Fitting an antibody to an RNA-binding protein from Aureitalea marina

The site on this Aureitalea marina RNA-binding protein is mostly helical, with oily side chains interspersed among lysines and glutamates. A binder must cover nonpolar surface without stranding charged groups away from water. Every structure and binding outcome here is computed; nothing has been measured.

Target: MAKRKRSEQSMGDALNEILGKGPLSRGLDKVRVAEAWNAVMGPAIEKYTDRIYLENQTLYVSLSSSVLREELSYGREKIVRLLNEQLEKELVKELVLR

Starting antibody Fv: VH: EVQLVQSGAELKKPGESLKISCKASGYSFITYLSVWVRQMPGEGLEWMGSIYPLDSYTRYSLSFEGRVTFSVDKSTTTAYLQWSSLKVSDSAIYYCARGDSLLYALIRLDPWGQGTLVTVSS VL: DIVMTQSPSSLSASVGDRVTITCRASQSVGKYLNWYQQKPGKAPKVLIYAASRLQSGIPSRFSGSGSGSHFTLTISSLQPEDFATYYCQEVNGGLRFTFGQGTKVEIK

Backbone model:
Amino acid sequence: MAKRKRSEQSMGDALNEILGKGPLSRGLDKVRVAEAWNAVMGPAIEKYTDRIYLENQTLYVSLSSSVLREELSYGREKIVRLLNEQLEKELVKELVLR
Amino acid sequence: EVQLVQSGAELKKPGESLKISCKASGYSFITYLSVWVRQMPGEGLEWMGSIYPLDSYTRYSLSFEGRVTFSVDKSTTTAYLQWSSLKVSDSAIYYCARGDSLLYALIRLDPWGQGTLVTVSS
Amino acid sequence: DIVMTQSPSSLSASVGDRVTITCRASQSVGKYLNWYQQKPGKAPKVLIYAASRLQSGIPSRFSGSGSGSHFTLTISSLQPEDFATYYCQEVNGGLRFTFGQGTKVEIK
Repeated sequence: MAKRKRSEQSMGDALNEILGKGPLSRGLDKVRVAEAWNAVMGPAIEKYTDRIYLENQTLYVSLSSSVLREELSYGREKIVRLLNEQLEKELVKELVLR
Repeated sequence: EVQLVQSGAELKKPGESLKISCKASGYSFITYLSVWVRQMPGEGLEWMGSIYPLDSYTRYSLSFEGRVTFSVDKSTTTAYLQWSSLKVSDSAIYYCARGDSLLYALIRLDPWGQGTLVTVSS
Repeated sequence: DIVMTQSPSSLSASVGDRVTITCRASQSVGKYLNWYQQKPGKAPKVLIYAASRLQSGIPSRFSGSGSGSHFTLTISSLQPEDFATYYCQEVNGGLRFTFGQGTKVEIK
């Protein structure tokens, strides 16, 4: 049986989990997500972004303009897809605009 | 339906001021970027800068910063491009365009105005 | 500011030919690159956005590819109405819409 190959993959998976799920990694993901938001949305929207944080794969974004919040609400699914493409990782499943 | 209608052709002398207009209709003027593009005779398209009408947040290309001024009038849904002192080298066609999405990653310049020909000669 | 360089500056081709135009950015723009067509005396119109997405109403013979700093516009079978100048244009870097210098396509 090919247990040796499975064990090697399991060790690689465990290392990725440690690097990807610890408190340090969550802090890095928060920075990376904020950078991805600005890259996807641009400086005009960045100017109106008061607060942004990621929790349980839900990205919470506080916007200081109700006009922009309403307009962006129609494209939530598209924004999530673009953010994950920018991040090259499926970090965001849902977007909440406040 | 969505339209940008620019002011007519201008014939000016060096040193004169000029303000040209771009009237927007059929969309939410204050929520989408207004963009200015120059095309010199026989040349390519040059991005001059962009203005966000909601708060007049403006970015100029380095080639045009300090040489032109953008402004908007929200009540008439009109964007303006202005020179304080024209040069012969400002002779060109000037386009306005809408950035058609709030999503920078998907934004296109659509529609464009018909262009305003500015001729500066002594 | 970013520099966008197109290649070639001009080309001549026959109806039915496959035409390829390239665009290189002086720094990465991700996938945030558009292609425009401009016919003489007319304002430009968008063909391709986000590197590879076809604008509504544009014939499927137009396609785009690439990411980062190297992009390609392809016309799979050139038609007489495709005589025009083509521009790439980046949007990465916020509010910025820098154009390449253009590629003039002439039909033989």

Numbering is sequential along each chain. Binder residues are marked heavy or light; all others belong to the target. Each trial modifies the working design, the best so far, and is compared with it.

Problem 1. Light G93, in CDR-L3, has no steady target contact. How is predicted binding affected by light G93Y?

Solution. It isn't, really. The tyrosine lies against N38, G42 and P43 and hydrogen-bonds to E46, yet these additions bring no clear benefit. The working design stays.

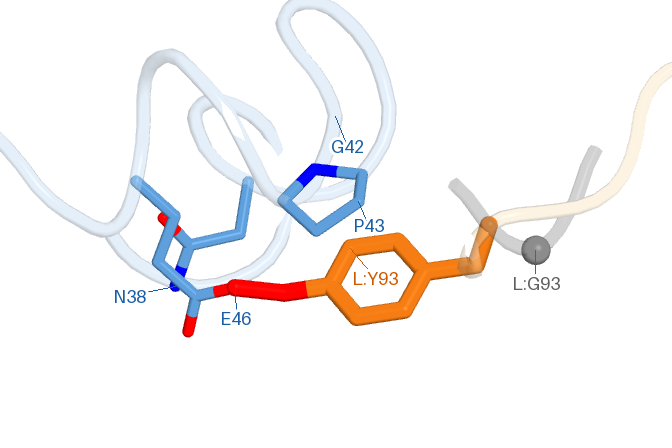
Light G93Y near target N38, G42, P43 and E46, with the old side chain gray, the new one orange and target residues blue. Only one of the repeated predictions is pictured each time, with dashes for its possible hydrogen bonds; the description keeps to bonds found in a majority of the models.

Problem 2. Heavy L102, in CDR-H3, rests against L68, E71 and L72. Is a colleague right to expect poorer binding from heavy L102I?

Solution. No, predicted binding is comparable. Isoleucine loses L68 but retains E71 and L72, probably because it offers similar nonpolar bulk. Leucine stays.

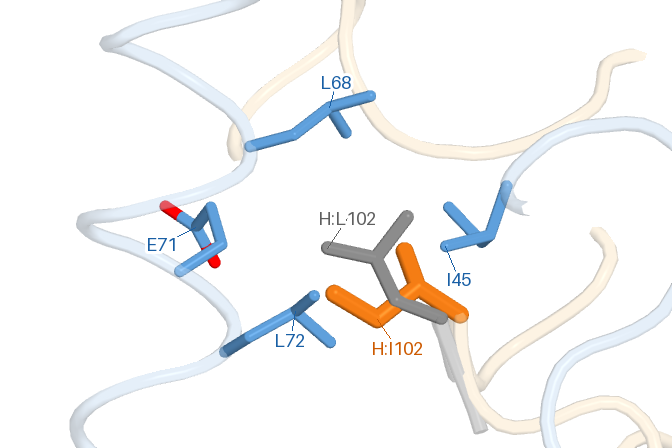
Heavy L102I near target I45, L68, E71 and L72.

Problem 3. Heavy L102 touches L68, E71 and L72, while light G94 in CDR-L3 grazes P43. Is heavy L102A with light G94S predicted to outperform the working design?

Solution. No, it underperforms, and no reliable binding position emerges. Alanine may leave a cavity, or serine may constrain the loop; the effects cannot be separated. Neither is kept.

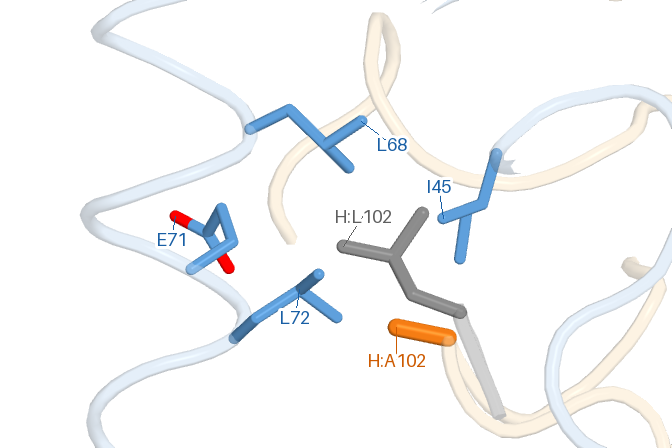
Heavy L102A near target I45, L68, E71 and L72.

Problem 4. Heavy Y104, in CDR-H3, contacts V40, M41 and G42, and its backbone hydrogen-bonds to that of V40. Weaker or stronger in prediction: heavy Y104F?

Solution. Neither. Phenylalanine loses the V40 packing but preserves the backbone bond and the other contacts, suggesting that the hydroxyl is dispensable. Tyrosine stays.

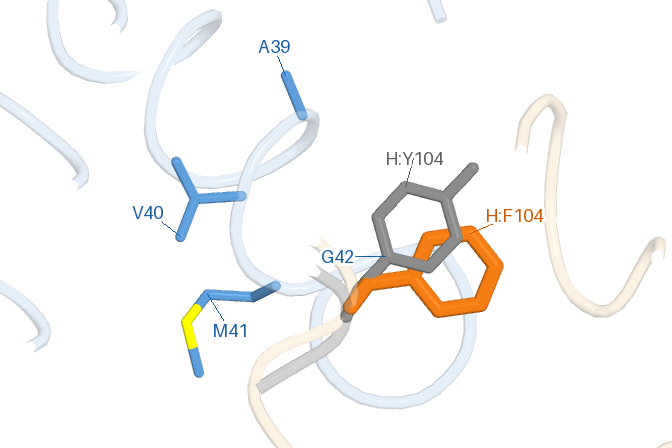
Heavy Y104F near target A39, V40, M41 and G42.

Problem 5. Heavy L103, in CDR-H3, nestles against M41, K78 and I79. Good or bad for predicted binding: heavy L103S?

Solution. Bad, and the binder's placement becomes uncertain. Small, polar serine probably cannot cover the oily patch formed by methionine, isoleucine and the lysine's carbon chain. Leucine stays.

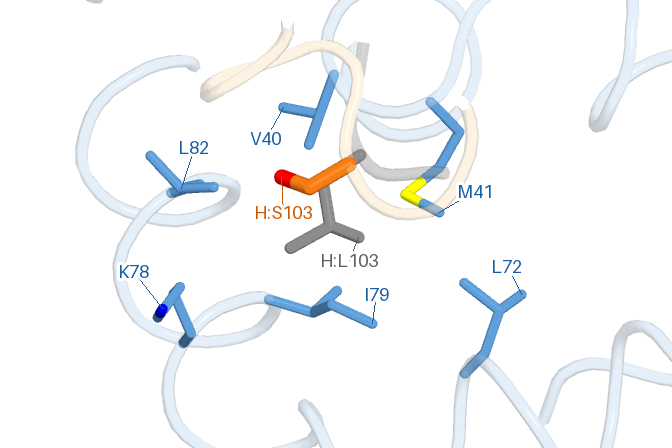
Heavy L103S, overlaid on the earlier pose, near target V40, M41, L72, K78, I79 and L82.

Problem 6. Heavy Y52, in CDR-H2, leans on A44 and Y48. How does heavy Y52G affect predicted binding?

Solution. Negatively, with no dependable model of the complex. Glycine likely removes a packing surface and may loosen the loop. Tyrosine stays.

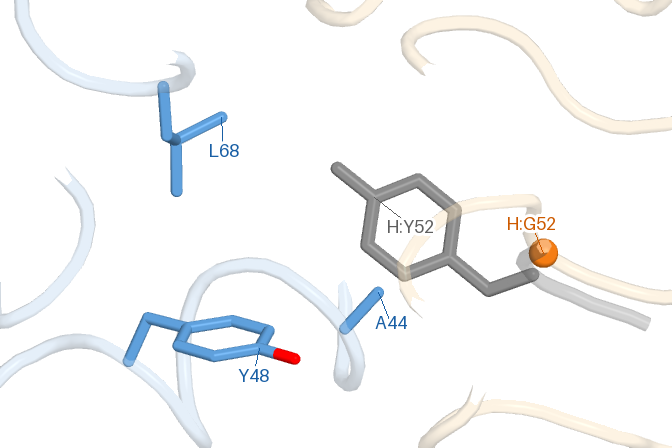
Heavy Y52G near target A44, Y48 and L68.

Problem 7. Heavy Y32, in CDR-H1, only brushes E71. A colleague expects heavy Y32R to bind more poorly. Do the predictions agree?

Solution. No, it is predicted to bind more strongly. Arginine forms a salt bridge with E71, and this charge pairing plausibly explains the gain. Heavy T31 shifts from V67 to E71, and heavy L102 loses L68. The substitution joins the working design.

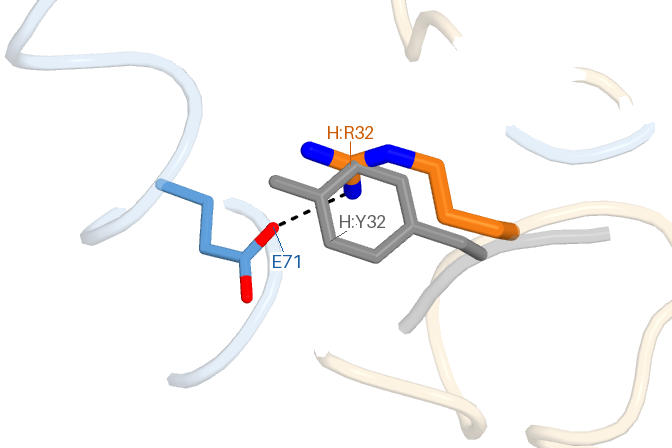
Heavy Y32R near target E71.

Problem 8. Heavy L33, in CDR-H1, has no lasting target contact, and light G93 now skims P43. Is it correct that heavy L33F with light G93Y outperforms the working design in predicted binding?

Solution. Correct. Phenylalanine reaches A44 and tyrosine meets A39, so the rings may cover previously unused surface. Light G93Y alone was neutral, but on an earlier design, so neither can take sole credit. Both carry forward.

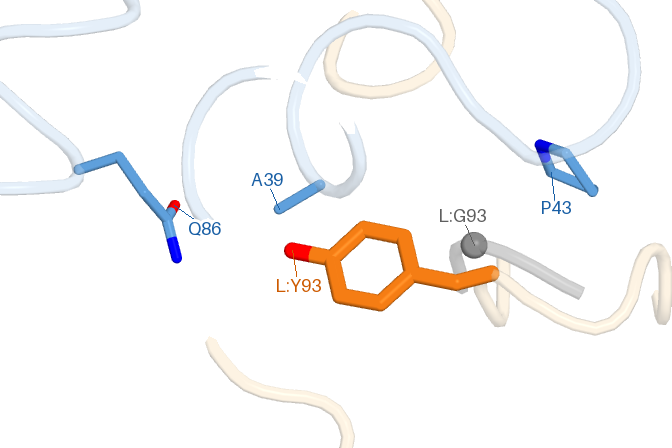
Light G93Y near target A39, P43 and Q86.

Problem 9. In CDR-H3, heavy L102 touches E71 and L72, and heavy L106 touches L82. Weaker or stronger in prediction: heavy L102R with heavy L106I?

Solution. Much weaker, with no trustworthy placement. Although E71 is nearby, arginine may bury its charge against L72; isoleucine's branching could also disturb the loop. Either could be responsible, and both are dropped.

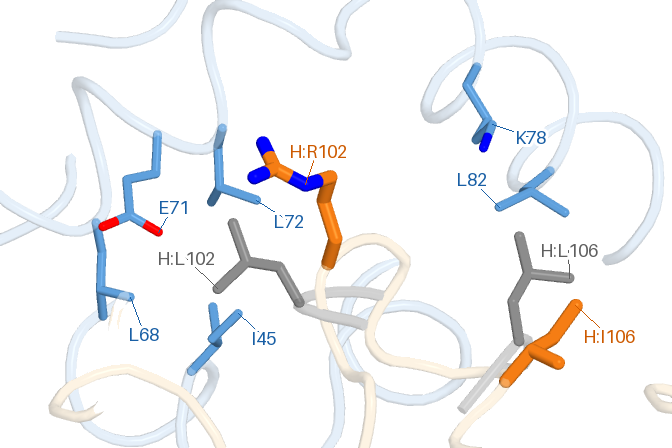
Heavy L102R and L106I, overlaid on the earlier pose, near target I45, L68, E71, L72, K78 and L82.

Problem 10. Heavy L103 now contacts M41, K78, I79 and L82. Good or bad for predicted binding: heavy L103I?

Solution. Good. Isoleucine keeps the same partners, while heavy L106 gains K78 and light Y93 gains N38 and G42. Unlike serine, it preserves nonpolar bulk, and its shape may seat the loop better. It enters the working design.

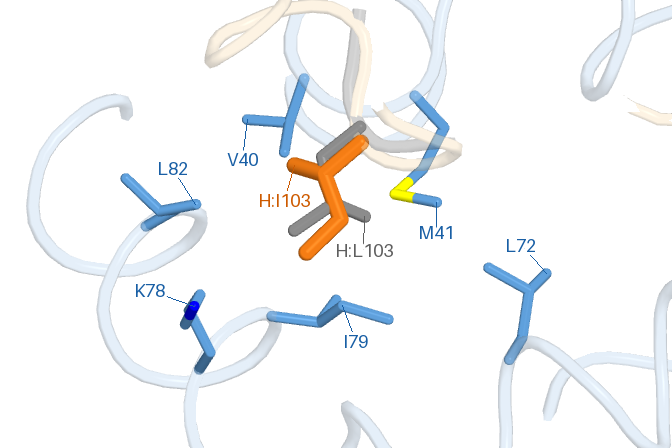
Heavy L103I near target V40, M41, L72, K78, I79 and L82.

Problem 11. Heavy T31, in CDR-H1, sits against L68 and E71 and hydrogen-bonds to E71. How is predicted binding affected by heavy T31V?

Solution. Negatively. Valine keeps both neighbors and adds V67, while heavy Y57 loses K47. Valine resembles threonine in shape but lacks its hydroxyl, so the missing hydrogen bond is the likely cost. Threonine stays.

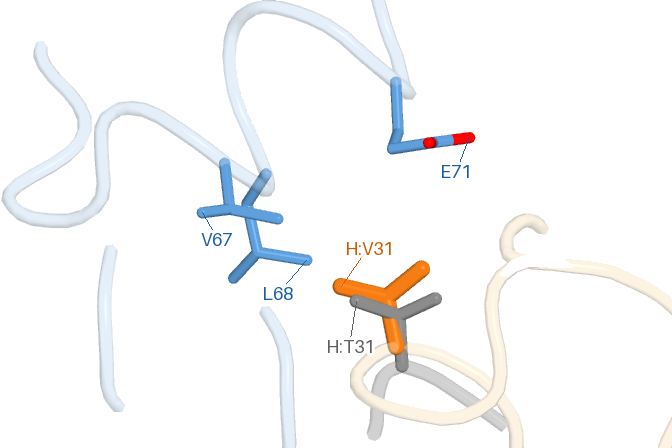
Heavy T31V near target V67, L68 and E71.

Problem 12. In CDR-H2, heavy Y52 touches A44, and heavy Y57 touches P43, A44 and K47. Is a colleague right to expect poorer binding from heavy Y52W with heavy Y57R?

Solution. Yes, the prediction agrees. Tryptophan adds Y48 and L68, but arginine retains only K47, bringing like charges together. Heavy T31 also loses its hydrogen bond to E71. Repulsion or crowding could be responsible, and neither substitution is kept.

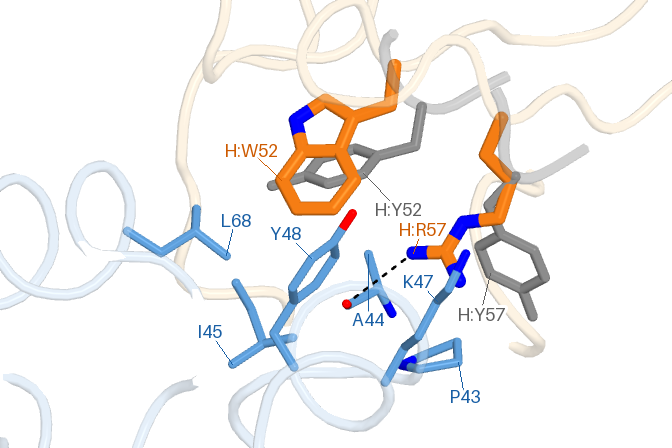
Heavy Y52W and Y57R near target P43, A44, I45, K47, Y48 and L68.

Problem 13. Heavy D55, in CDR-H2, forms a salt bridge with K47 and both touches and hydrogen-bonds to Y48. Is heavy D55V predicted to outperform the working design?

Solution. No, it falls far behind. Valine still touches Y48 but makes neither polar interaction, probably leaving the lysine and the tyrosine hydroxyl poorly partnered. Aspartate stays.

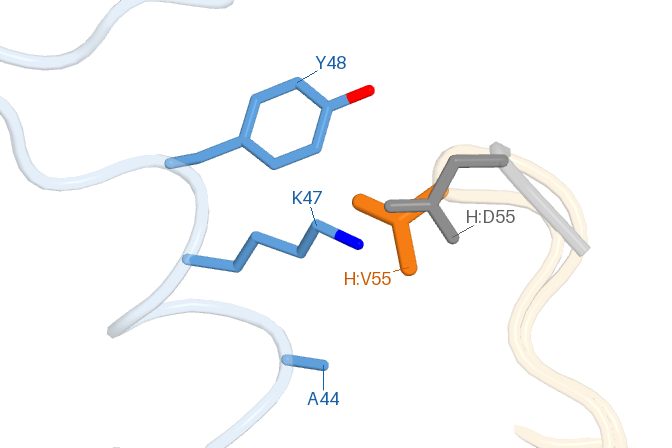
Heavy D55V near target A44, K47 and Y48.

Problem 14. Light Y32, in CDR-L1, hydrogen-bonds to Q86. Weaker or stronger in prediction: light Y32H?

Solution. Neither. The shorter histidine makes no consistent target contact, suggesting that this bond contributes little. The working design is unchanged.

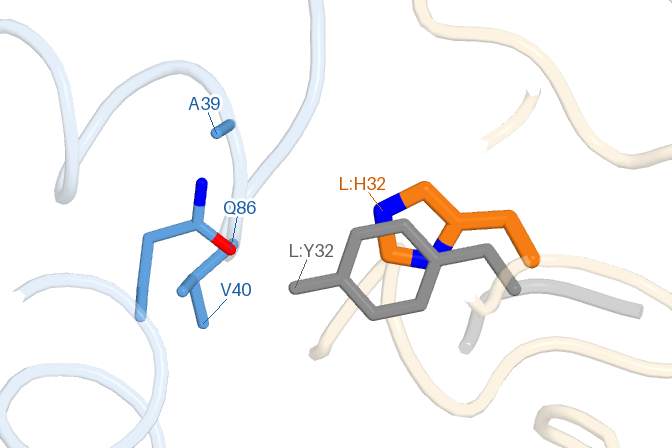
Light Y32H near target A39, V40 and Q86.

Problem 15. Heavy D55 still pairs with K47 and hydrogen-bonds to Y48. Good or bad for predicted binding: heavy D55S?

Solution. Very bad. Serine touches both residues but forms neither bond, and heavy Y57 and Y104 lose K47 and P43, respectively. Together with valine, this suggests that the position needs a carboxylate, beyond mere polarity or bulk. Aspartate stays.

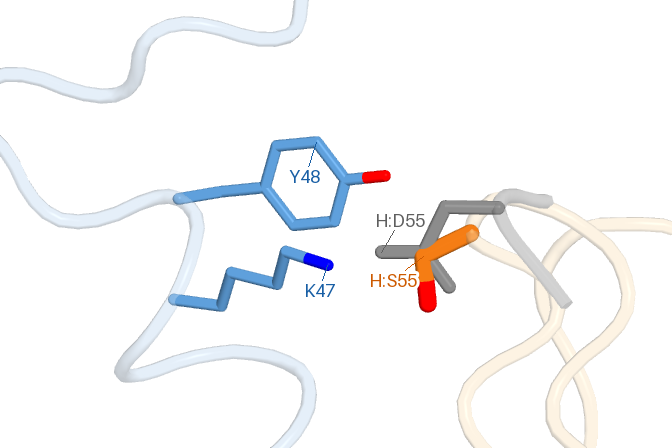
Heavy D55S near target K47 and Y48.

Problem 16. Heavy T31 touches L68 and hydrogen-bonds to E71, while heavy L102 contacts E71 and L72. How does heavy T31R with heavy L102M affect predicted binding?

Solution. Very negatively, and no convincing complex emerges. Arginine removes the hydroxyl and may crowd heavy R32, while flexible methionine may pack less snugly. The cause is unresolved, and both are dropped.

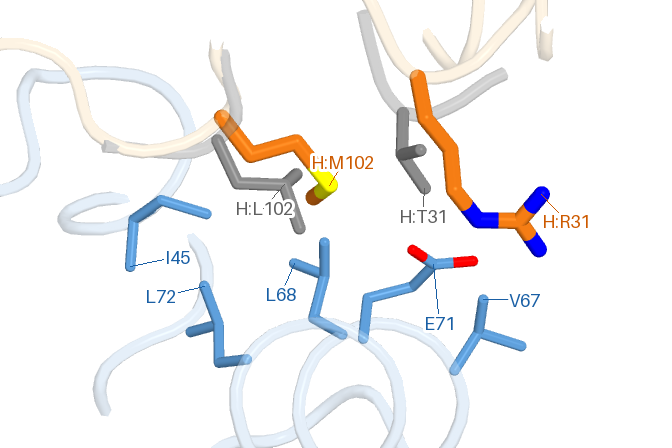
Heavy T31R and L102M near target I45, V67, L68, E71 and L72.

The best design comes from trial 10 and carries heavy Y32R, L33F and L103I with light G93Y. It is predicted to bind far better than the start, with moderate confidence in the modelled interface.

Final design: VH: EVQLVQSGAELKKPGESLKISCKASGYSFITRFSVWVRQMPGEGLEWMGSIYPLDSYTRYSLSFEGRVTFSVDKSTTTAYLQWSSLKVSDSAIYYCARGDSLIYALIRLDPWGQGTLVTVSS VL: DIVMTQSPSSLSASVGDRVTITCRASQSVGKYLNWYQQKPGKAPKVLIYAASRLQSGIPSRFSGSGSGSHFTLTISSLQPEDFATYYCQEVNYGLRFTFGQGTKVEIK

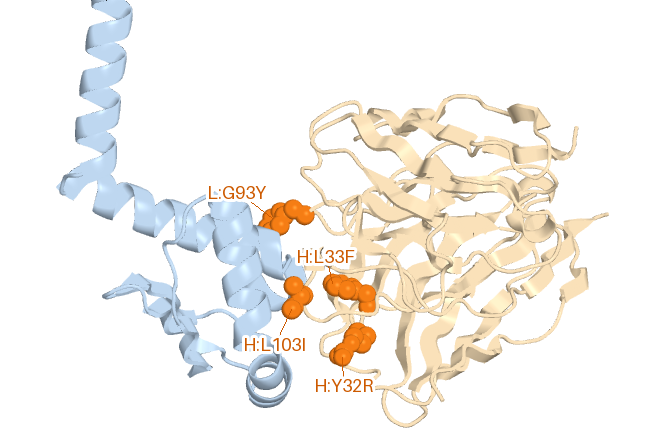
The final complex, with the target pale blue, the binder pale orange and side chains that differ from the start as orange spheres.

The predictions favor nonpolar packing by CDR-H3, supported by specific polar partners. They prefer isoleucine at heavy 103 against M41, K78, I79 and L82, and accept leucine or isoleucine at heavy 102 against E71 and L72. Heavy 104 can be tyrosine or phenylalanine, its backbone bonded to V40. Aspartate at heavy 55 suits K47 and Y48, while threonine at heavy 31 and arginine at heavy 32 suit E71. Tyrosines at heavy 52 and 57 cover the surface around A44, and the rings at heavy 33 and light 93 are favored as a pair.

The predictions argue against removing the heavy 55 carboxylate, the heavy 31 hydroxyl or the bulk at heavy 52 and 103. More tentatively, they discourage positive charge beside K47 and straying from branched nonpolar residues at heavy 102. Extra contacts alone do not ensure better predicted binding.